Designing a nanobody against a HicB-like antitoxin

The starting design is a 121-residue nanobody, and its target is a protein containing a HicB-like antitoxin domain. Every structure and binding outcome here comes from computer models of the pair, not from experiments.

Target: MLYPVYIHPGDNKHAHGVTFPDFPGCFSAADSWEELPAKIQEAVELYFEGETMEIPPPTPLEELVQRPEFEGGVWMMVDIDFSRVRPKAVRINISLPEALVRRIDEYAKAHQMSRSGFLAKVAEEAMRKKHN

Starting nanobody: EVQLVESGGGLVQAGGFLRLSCELRGSTFSDYAFAWFRQAPGKEREFVAGMSRNGRSLEFVKGRFTISRDNAKSTVYLQMSSLKPEDTAIYFCARYKSPRNIFTEEGYDYWGRGTQVTVSS

A model of the two together, with the target as the first chain:
């Protein structure tokens, strides 16, 4: 999926810096232009690793170029592959006790996640534990 | 009240080491990215190192300075090695305001008061 990223070009002494308008708190950098796509992909994979939040949609570039805080650099549209950290979701039907579902929904809401996001997180954590 | 409190500065001989600490008080820590800036006398603040929310680091002073974070202590660190007299400055910790430019002062919404690092020749 294509996302806009903002590049602050480096030089022979400084790395190229990368800012992600759609991924709060995400940084990346590369020593060369050829490395940028790989470093961007790596940073985004690390950013979403183990996270259950939904991936934000890309902000239209037409909107971003109007913002004065982005100056002295260049915009890039980068195709980011989320398949390694966000396997394609499958719709399933399950039955759970109504009181449990209500408790799950209350907990998920308090922690800014969806019902399915909470269930996936808990299942993943449980399966990562060792069994004897 | 959100506060960033730097510590660990001081006087050190060239070639020496320092570890700066910056503790965030009055806010959640783990959801934010942080950076260190420095300001030498008569100069503007310049970016030194940044640490993303999920541990991606970006160091301007390659090979000599390393940024890290400890979410349990709400603290970000700057490990400084092979110090040179030109590293003499006030070092500031700042909290990143996404999605702004990480290399400029305007990209940050909270700043510490700074800690002085002086490197003697």
């Amino acid at each position: 999926m294509l996302y806009p990223v903002y590049i602050h070009p480096g030089d022979n002494k400084h790395a190229h810096g990368v800012t992600f308008p759609d991924f709060p708190g995400c940084f990346s950098a590369a020593d060369s232009w050829e490395e940028l796509p790989a470093k961007i992909q790596e940073a985004v994979e690390l950013y979403f690793e183990g996270e259950t939040m939904e991936i934000p949609p890309p902000t239209p570039l037409e909107e971003l170029v109007q913002r004065p805080e982005f100056e002295g650099g260049v915009w890039m549209m980068v195709d980011i592959d989320f398949s390694r950290v966000r396997p394609k979701a499958v719709r399933i039907n399950i039955s759970l006790p109504e009181a449990l579902v209500r408790r799950i929904d209350e907990y998920a809401k308090a922690h800014q996640m969806s019902r399915s996001g909470f269930l996936a997180k808990v299942a993943e954590e449980a399966m990562r534990k060792k069994h004897n | 009240e959100v506060q960033l409190v730097e510590s660990g500065g001081g006087l050190v001989q060239a070639g020496g080491f320092l570890r700066l600490s910056c503790e965030l008080r009055g806010s959640t820590f783990s959801d934010y990215a942080f950076a260190w800036f420095r300001q030498a006398p008569g100069k503007e603040r310049e970016f030194v190192a940044g640490m993303s929310r999920n541990g991606r680091s970006l160091e301007f002073v390659k090979g000599r300075f390393t940024i890290s974070r400890d979410n349990a202590k709400s603290t970000v660190y700057l490990q400084m090695s092979s110090l040179k007299p030109e590293d003499t400055a006030i070092y500031f910790c700042a909290r990143y305001k996404s999605p702004r430019n990480i290399f400029t002062e305007e990209g940050y919404d909270y700043w510490g008061r700074g800690t002085q690092v002086t490197v003697s020749s």

Numbering runs sequentially along each chain, without an antibody scheme. The nanobody's CDR2 and CDR3 loops, with A33 from CDR1, gather around the target's P24 to F27 loop. CDR2 also reaches a target helix at Y47, while CDR3 extends to the target's H8, G17 and E69. Each variant changes the nanobody and is compared with the template, the best design so far.

1. Problem: With S52->D, S98->D and F103->W, does predicted binding go down? Solution: Yes, it does. In the template, S52 touches the target's C26 and F27, S98 hydrogen-bonds to its G25 backbone, and F103 rests on its H8 and G17. Partly buried charges or a larger ring may fit poorly, but the variant cannot be placed reliably.

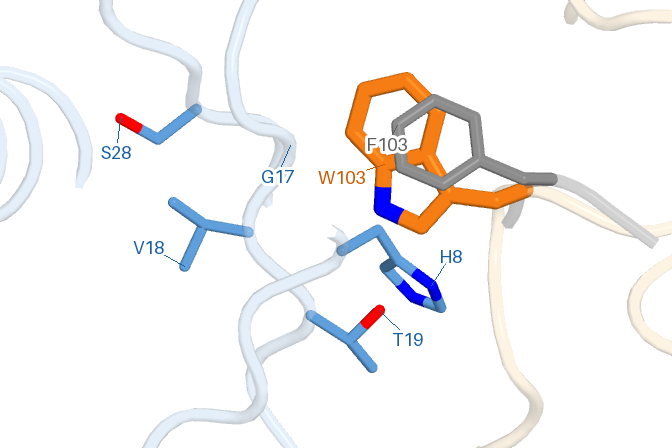
F103->W near target H8 and G17, with the old side chain gray, the new one orange and target residues blue. These views use one predicted model apiece and draw its polar contacts as dashes; the description keeps to bonds found in a majority of the models.

2. Problem: What happens to predicted affinity with G50->K, Y96->S and S98->D? Solution: It falls sharply. Tiny G50, which grazes the target's F27, becomes long and charged, while CDR3 loses the Y96 ring that lies against target G25 and F27. Crowding and lost packing are both plausible, though no dependable pose emerges.

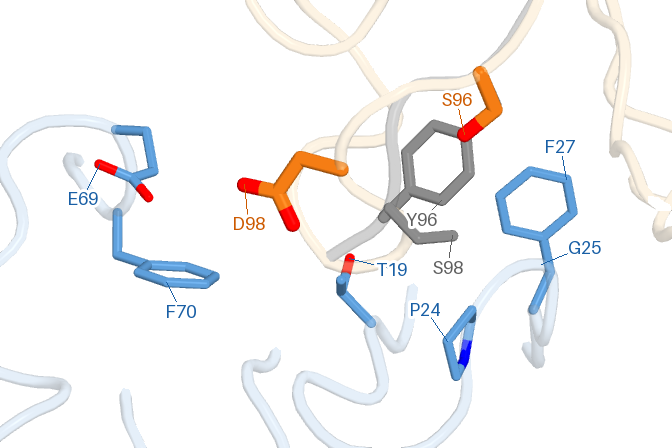
Y96->S and S98->D, overlaid on the template's pose, near target P24, G25 and F27.

3. Problem: Are R56->Y, Y96->I and N101->S a help or a hindrance? Solution: A major hindrance, the prediction says. The variant removes R56's positive charge from beside the target's K39, takes Y96's ring off target F27 and shortens the peripheral N101. With its position uncertain, the effects cannot be separated.

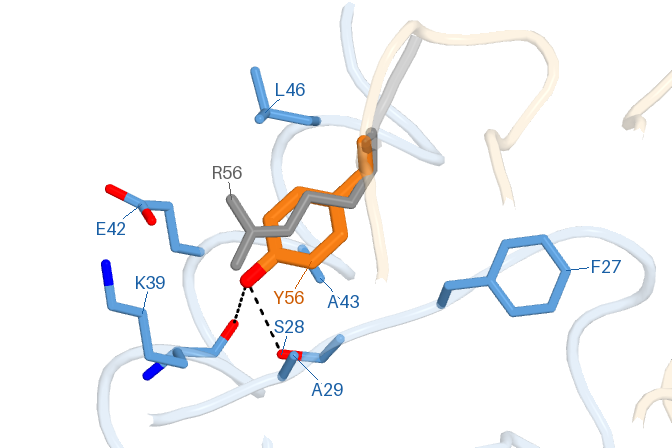
R56->Y near target S28, K39 and E42.

4. Problem: Is binding stronger or weaker with N54->Y, S98->M and P99->L? Solution: Weaker, as modelled. N54 hydrogen-bonds to the target's Y47 backbone, while S98 and P99 nestle against its P24 and P21. Bulkier replacements may disturb these close fits, but the model offers no trustworthy arrangement.

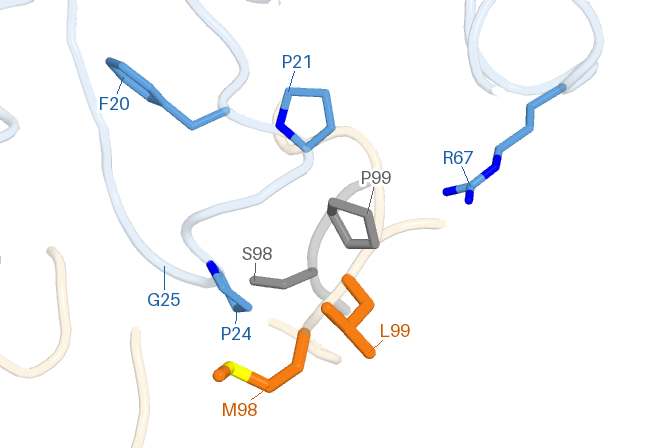
P99->L and S98->M near target P21, P24 and G25.

5. Problem: Are Y96->P, P99->D and I102->F bad news for binding? Solution: Yes, predicted binding drops. Y96 and I102 both touch the target's F27, and P99 meets its P21. Proline restricts the backbone, so removing one and adding another could reshape CDR3, although the variant's pose is unresolved.

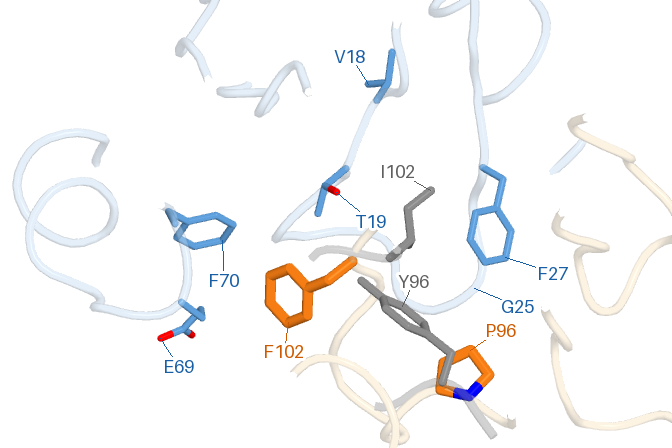
I102->F and Y96->P near target T19, G25 and F27.

6. Problem: Do R53->N, G55->T and Y96->R lower predicted binding? Solution: They do. R53 leans on the target's Y47 and bonds backbone to backbone with its G25, while G55 skims its L46. Shortening R53 could cost packing, and arginine at 96 may suit the nonpolar target F27 poorly. No reliable complex settles the matter.

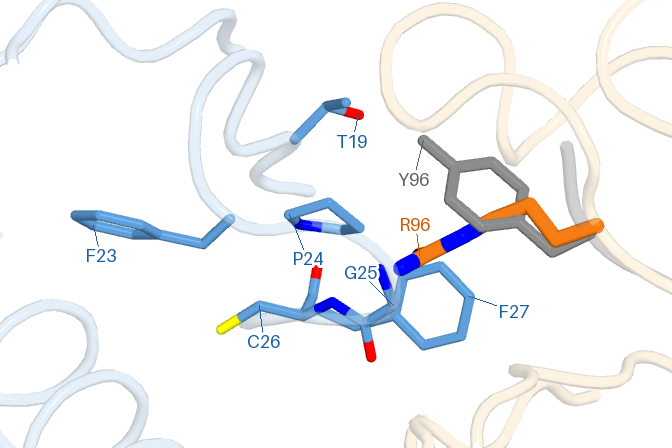
Y96->R, overlaid on the template's pose, near target G25 and F27.

7. Problem: How does affinity respond to R53->P, N54->D and R56->E? Solution: It is predicted to plunge. Proline lacks a backbone NH and could upset position 53's bond to target G25. The new acids also enter a region bordered by the target's E42 and E51. Both explanations are tentative, since the pose is uncertain.

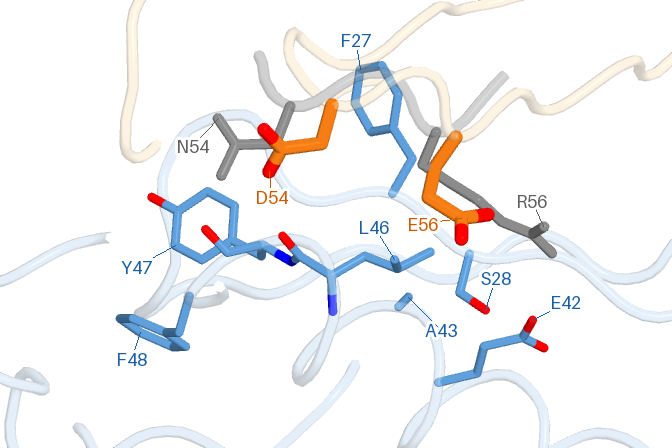
R56->E and N54->D near target E42, L46 and Y47.

8. Problem: What is the verdict on R56->W, R100->N and I102->H? Solution: A hindrance to predicted binding. The charge beside target K39 goes, but so does the arginine that forms a salt bridge with target E69, and a polar ring replaces I102 against target F27. Without a credible pose, no single change can be blamed.

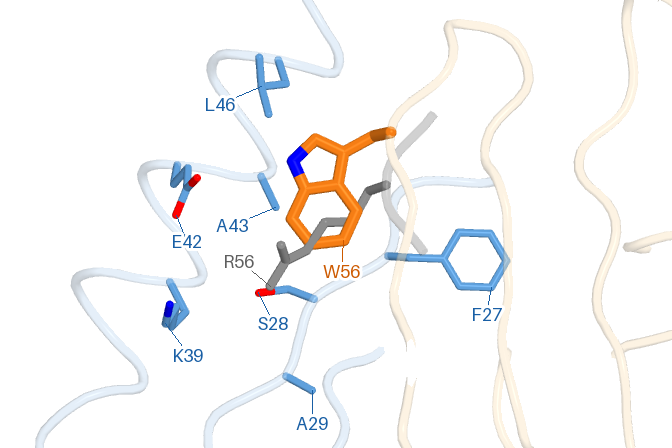
R56->W near target K39, E42 and L46.

9. Problem: Stronger or weaker with N54->T alone? Solution: The prediction is weaker. Threonine is shorter and branches close to the backbone, so it may fail to reproduce asparagine's hydrogen bond to the target's Y47 backbone. The model cannot position this variant well enough to check.

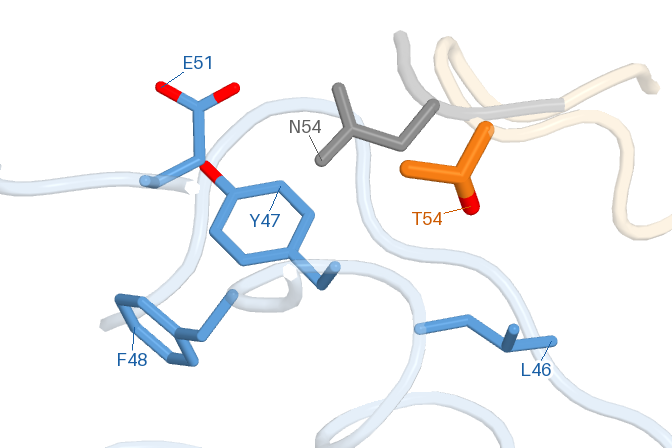
N54->T near target L46, Y47 and E51.

10. Problem: Is R56->Y on its own bad news? Solution: No, predicted binding improves. Arginine sits near the like charge of target K39, whereas tyrosine settles against target F27, S28, E42, A43 and L46 and hydrogen-bonds to S28. Relieving repulsion while filling the space between strand and helix probably outweighs the contacts lost elsewhere, F60 with target H14 and Y96 with target G25. Variant 3's setback thus seems to involve its other changes. This becomes the template.

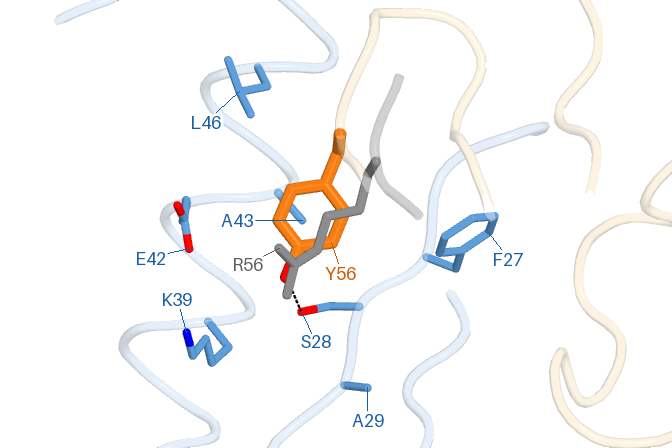
R56->Y near target F27, S28, K39, E42, A43 and L46.

11. Problem: Does binding go down with S52->T, N54->K and Y96->F? Solution: No, it rises greatly in the prediction. T52 adds target C26 to serine's contact with F27. K54 gives up the bond to the target's Y47 backbone for one to its E49 backbone, lies along L46 and Y47, and replaces a hydrogen bond to E51 with a salt bridge. F96 stays on target F27 without a hydroxyl. Meanwhile, L58 gains target S28, and Y56 leaves target F27 and L46. Snugger packing and charge pairing may both contribute, and all three changes enter the template together.

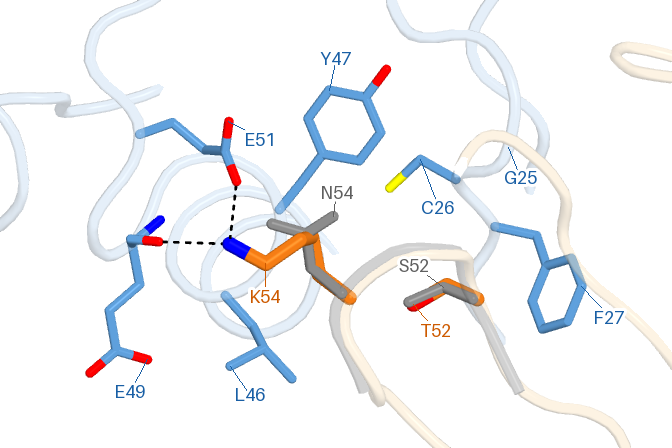
N54->K and S52->T near target C26, F27, Y47, E49 and E51.

12. Problem: What does L58->F do to affinity? Solution: Computed affinity falls steeply. Leucine touches the target's F27, S28 and A29, while phenylalanine keeps only A29. A flat, rigid ring apparently follows this surface less well than a compact, branched chain.

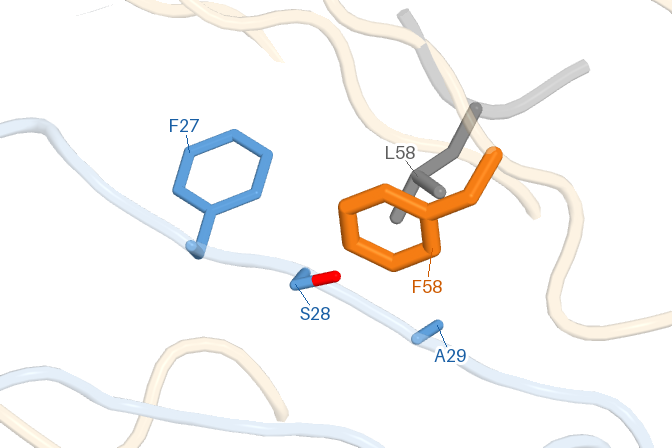
L58->F near target F27, S28 and A29.

13. Problem: Does Y56->E help or hinder? Solution: It hinders predicted binding badly. The tyrosine that bonds to target S28 and rests against E42 and A43 is gone, and no convincing pose remains. Glutamate might complement target K39, but it lacks a ring and may be repelled by target E42.

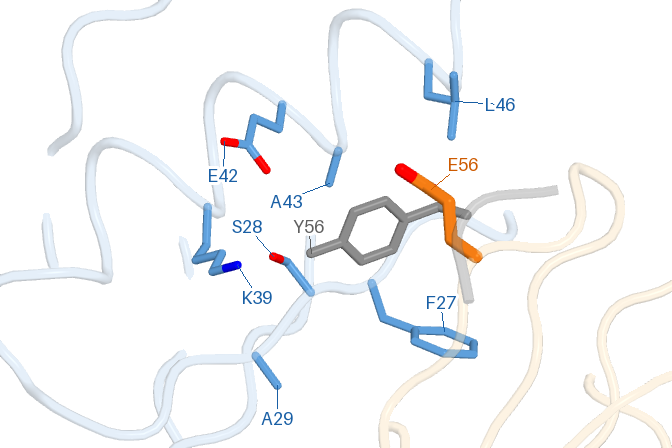
Y56->E near target S28, K39, E42 and A43.

14. Problem: Do T52->S, Y56->R and S98->G make binding stronger or weaker? Solution: Much weaker, by prediction. S52 only brushes the target's G25 and F27, and G98 loses serine's hydrogen bond to G25. R56 pairs with target E42 but again sits near K39. The nanobody shifts: R53 trades target G25 and Y47 for a salt bridge with E51, P99 loses its backbone bond to target T19, and F60 gains target H14 and A15. The new contacts apparently cannot make up for the loosened center.

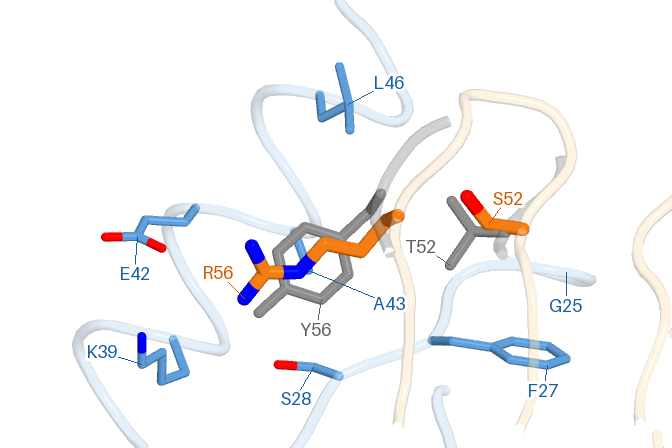
Y56->R and T52->S near target F27, K39 and E42.

15. Problem: Are L58->Y, I102->L and F103->D good news or bad? Solution: Very bad for predicted binding. Position 58 again gets a ring, the side chain at 102 changes shape beside target F27, and a charge replaces the ring resting on target A15 and G17. Each could spoil nonpolar packing, but the pose is too uncertain to tell.

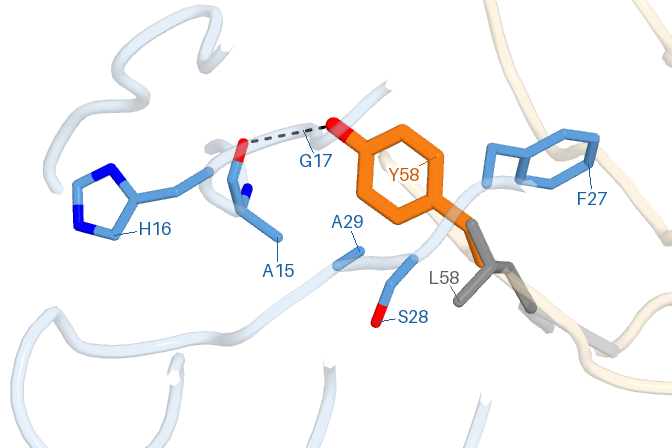
L58->Y near target F27, S28 and A29.

16. Problem: Does Y56->H reduce binding? Solution: Yes, the modelled loss is large. Histidine touches the target's A43 and L46 but loses S28 and E42. Elsewhere, R53 parts from target Y47, P99 from T19 and F103 from A15. A ring alone seems insufficient, so tyrosine's reach and hydroxyl probably matter.

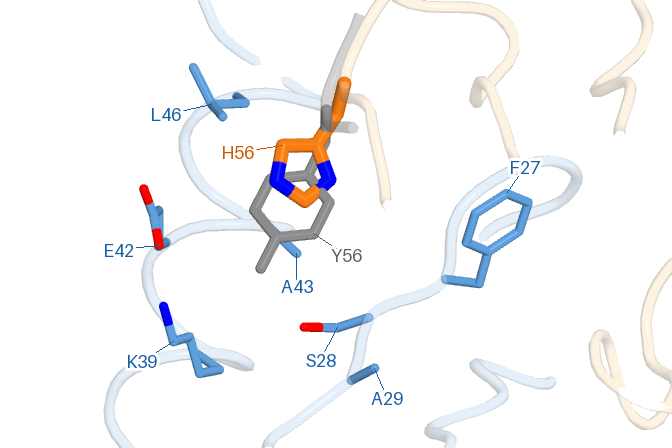
Y56->H near target S28, E42, A43 and L46.

The best design is variant 11, carrying S52->T, N54->K, R56->Y and Y96->F. It is predicted to bind far better than the start, with a confidently modelled interface.

Final nanobody: EVQLVESGGGLVQAGGFLRLSCELRGSTFSDYAFAWFRQAPGKEREFVAGMTRKGYSLEFVKGRFTISRDNAKSTVYLQMSSLKPEDTAIYFCARFKSPRNIFTEEGYDYWGRGTQVTVSS

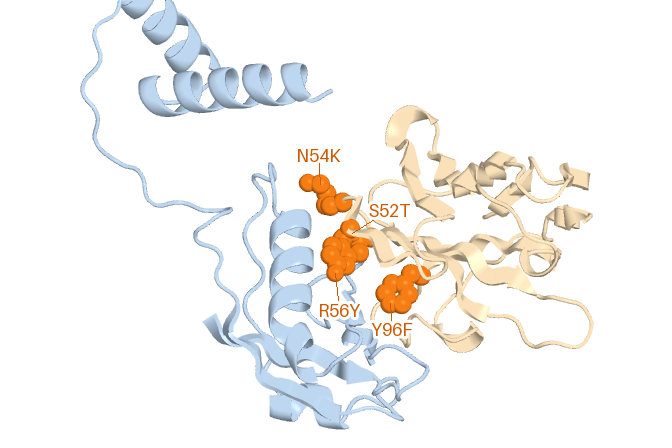
The final complex, with the target pale blue, the nanobody pale orange and the changed side chains as orange spheres.

What does this target want? The predictions favor uncharged packing around its F27, supplied by the nanobody's A33, T52, L58, F96 and I102. Single changes give the clearest guidance: tyrosine at 56, reaching the target's S28 and helix, and leucine rather than phenylalanine at 58. Lysine at 54 complements target E51, though its benefit is seen only alongside T52 and F96. The favored design also keeps the hydrogen bonds from R53 and S98 to target G25 and from P99 to target T19, with F103 covering target A15 and G17.

The predictions argue against a charge or histidine at 56, a ring at 58 and threonine in place of asparagine at 54. Variants that lose the ring at 96 or the serine at 98 also fare worse, but always with other changes, so those warnings are less certain.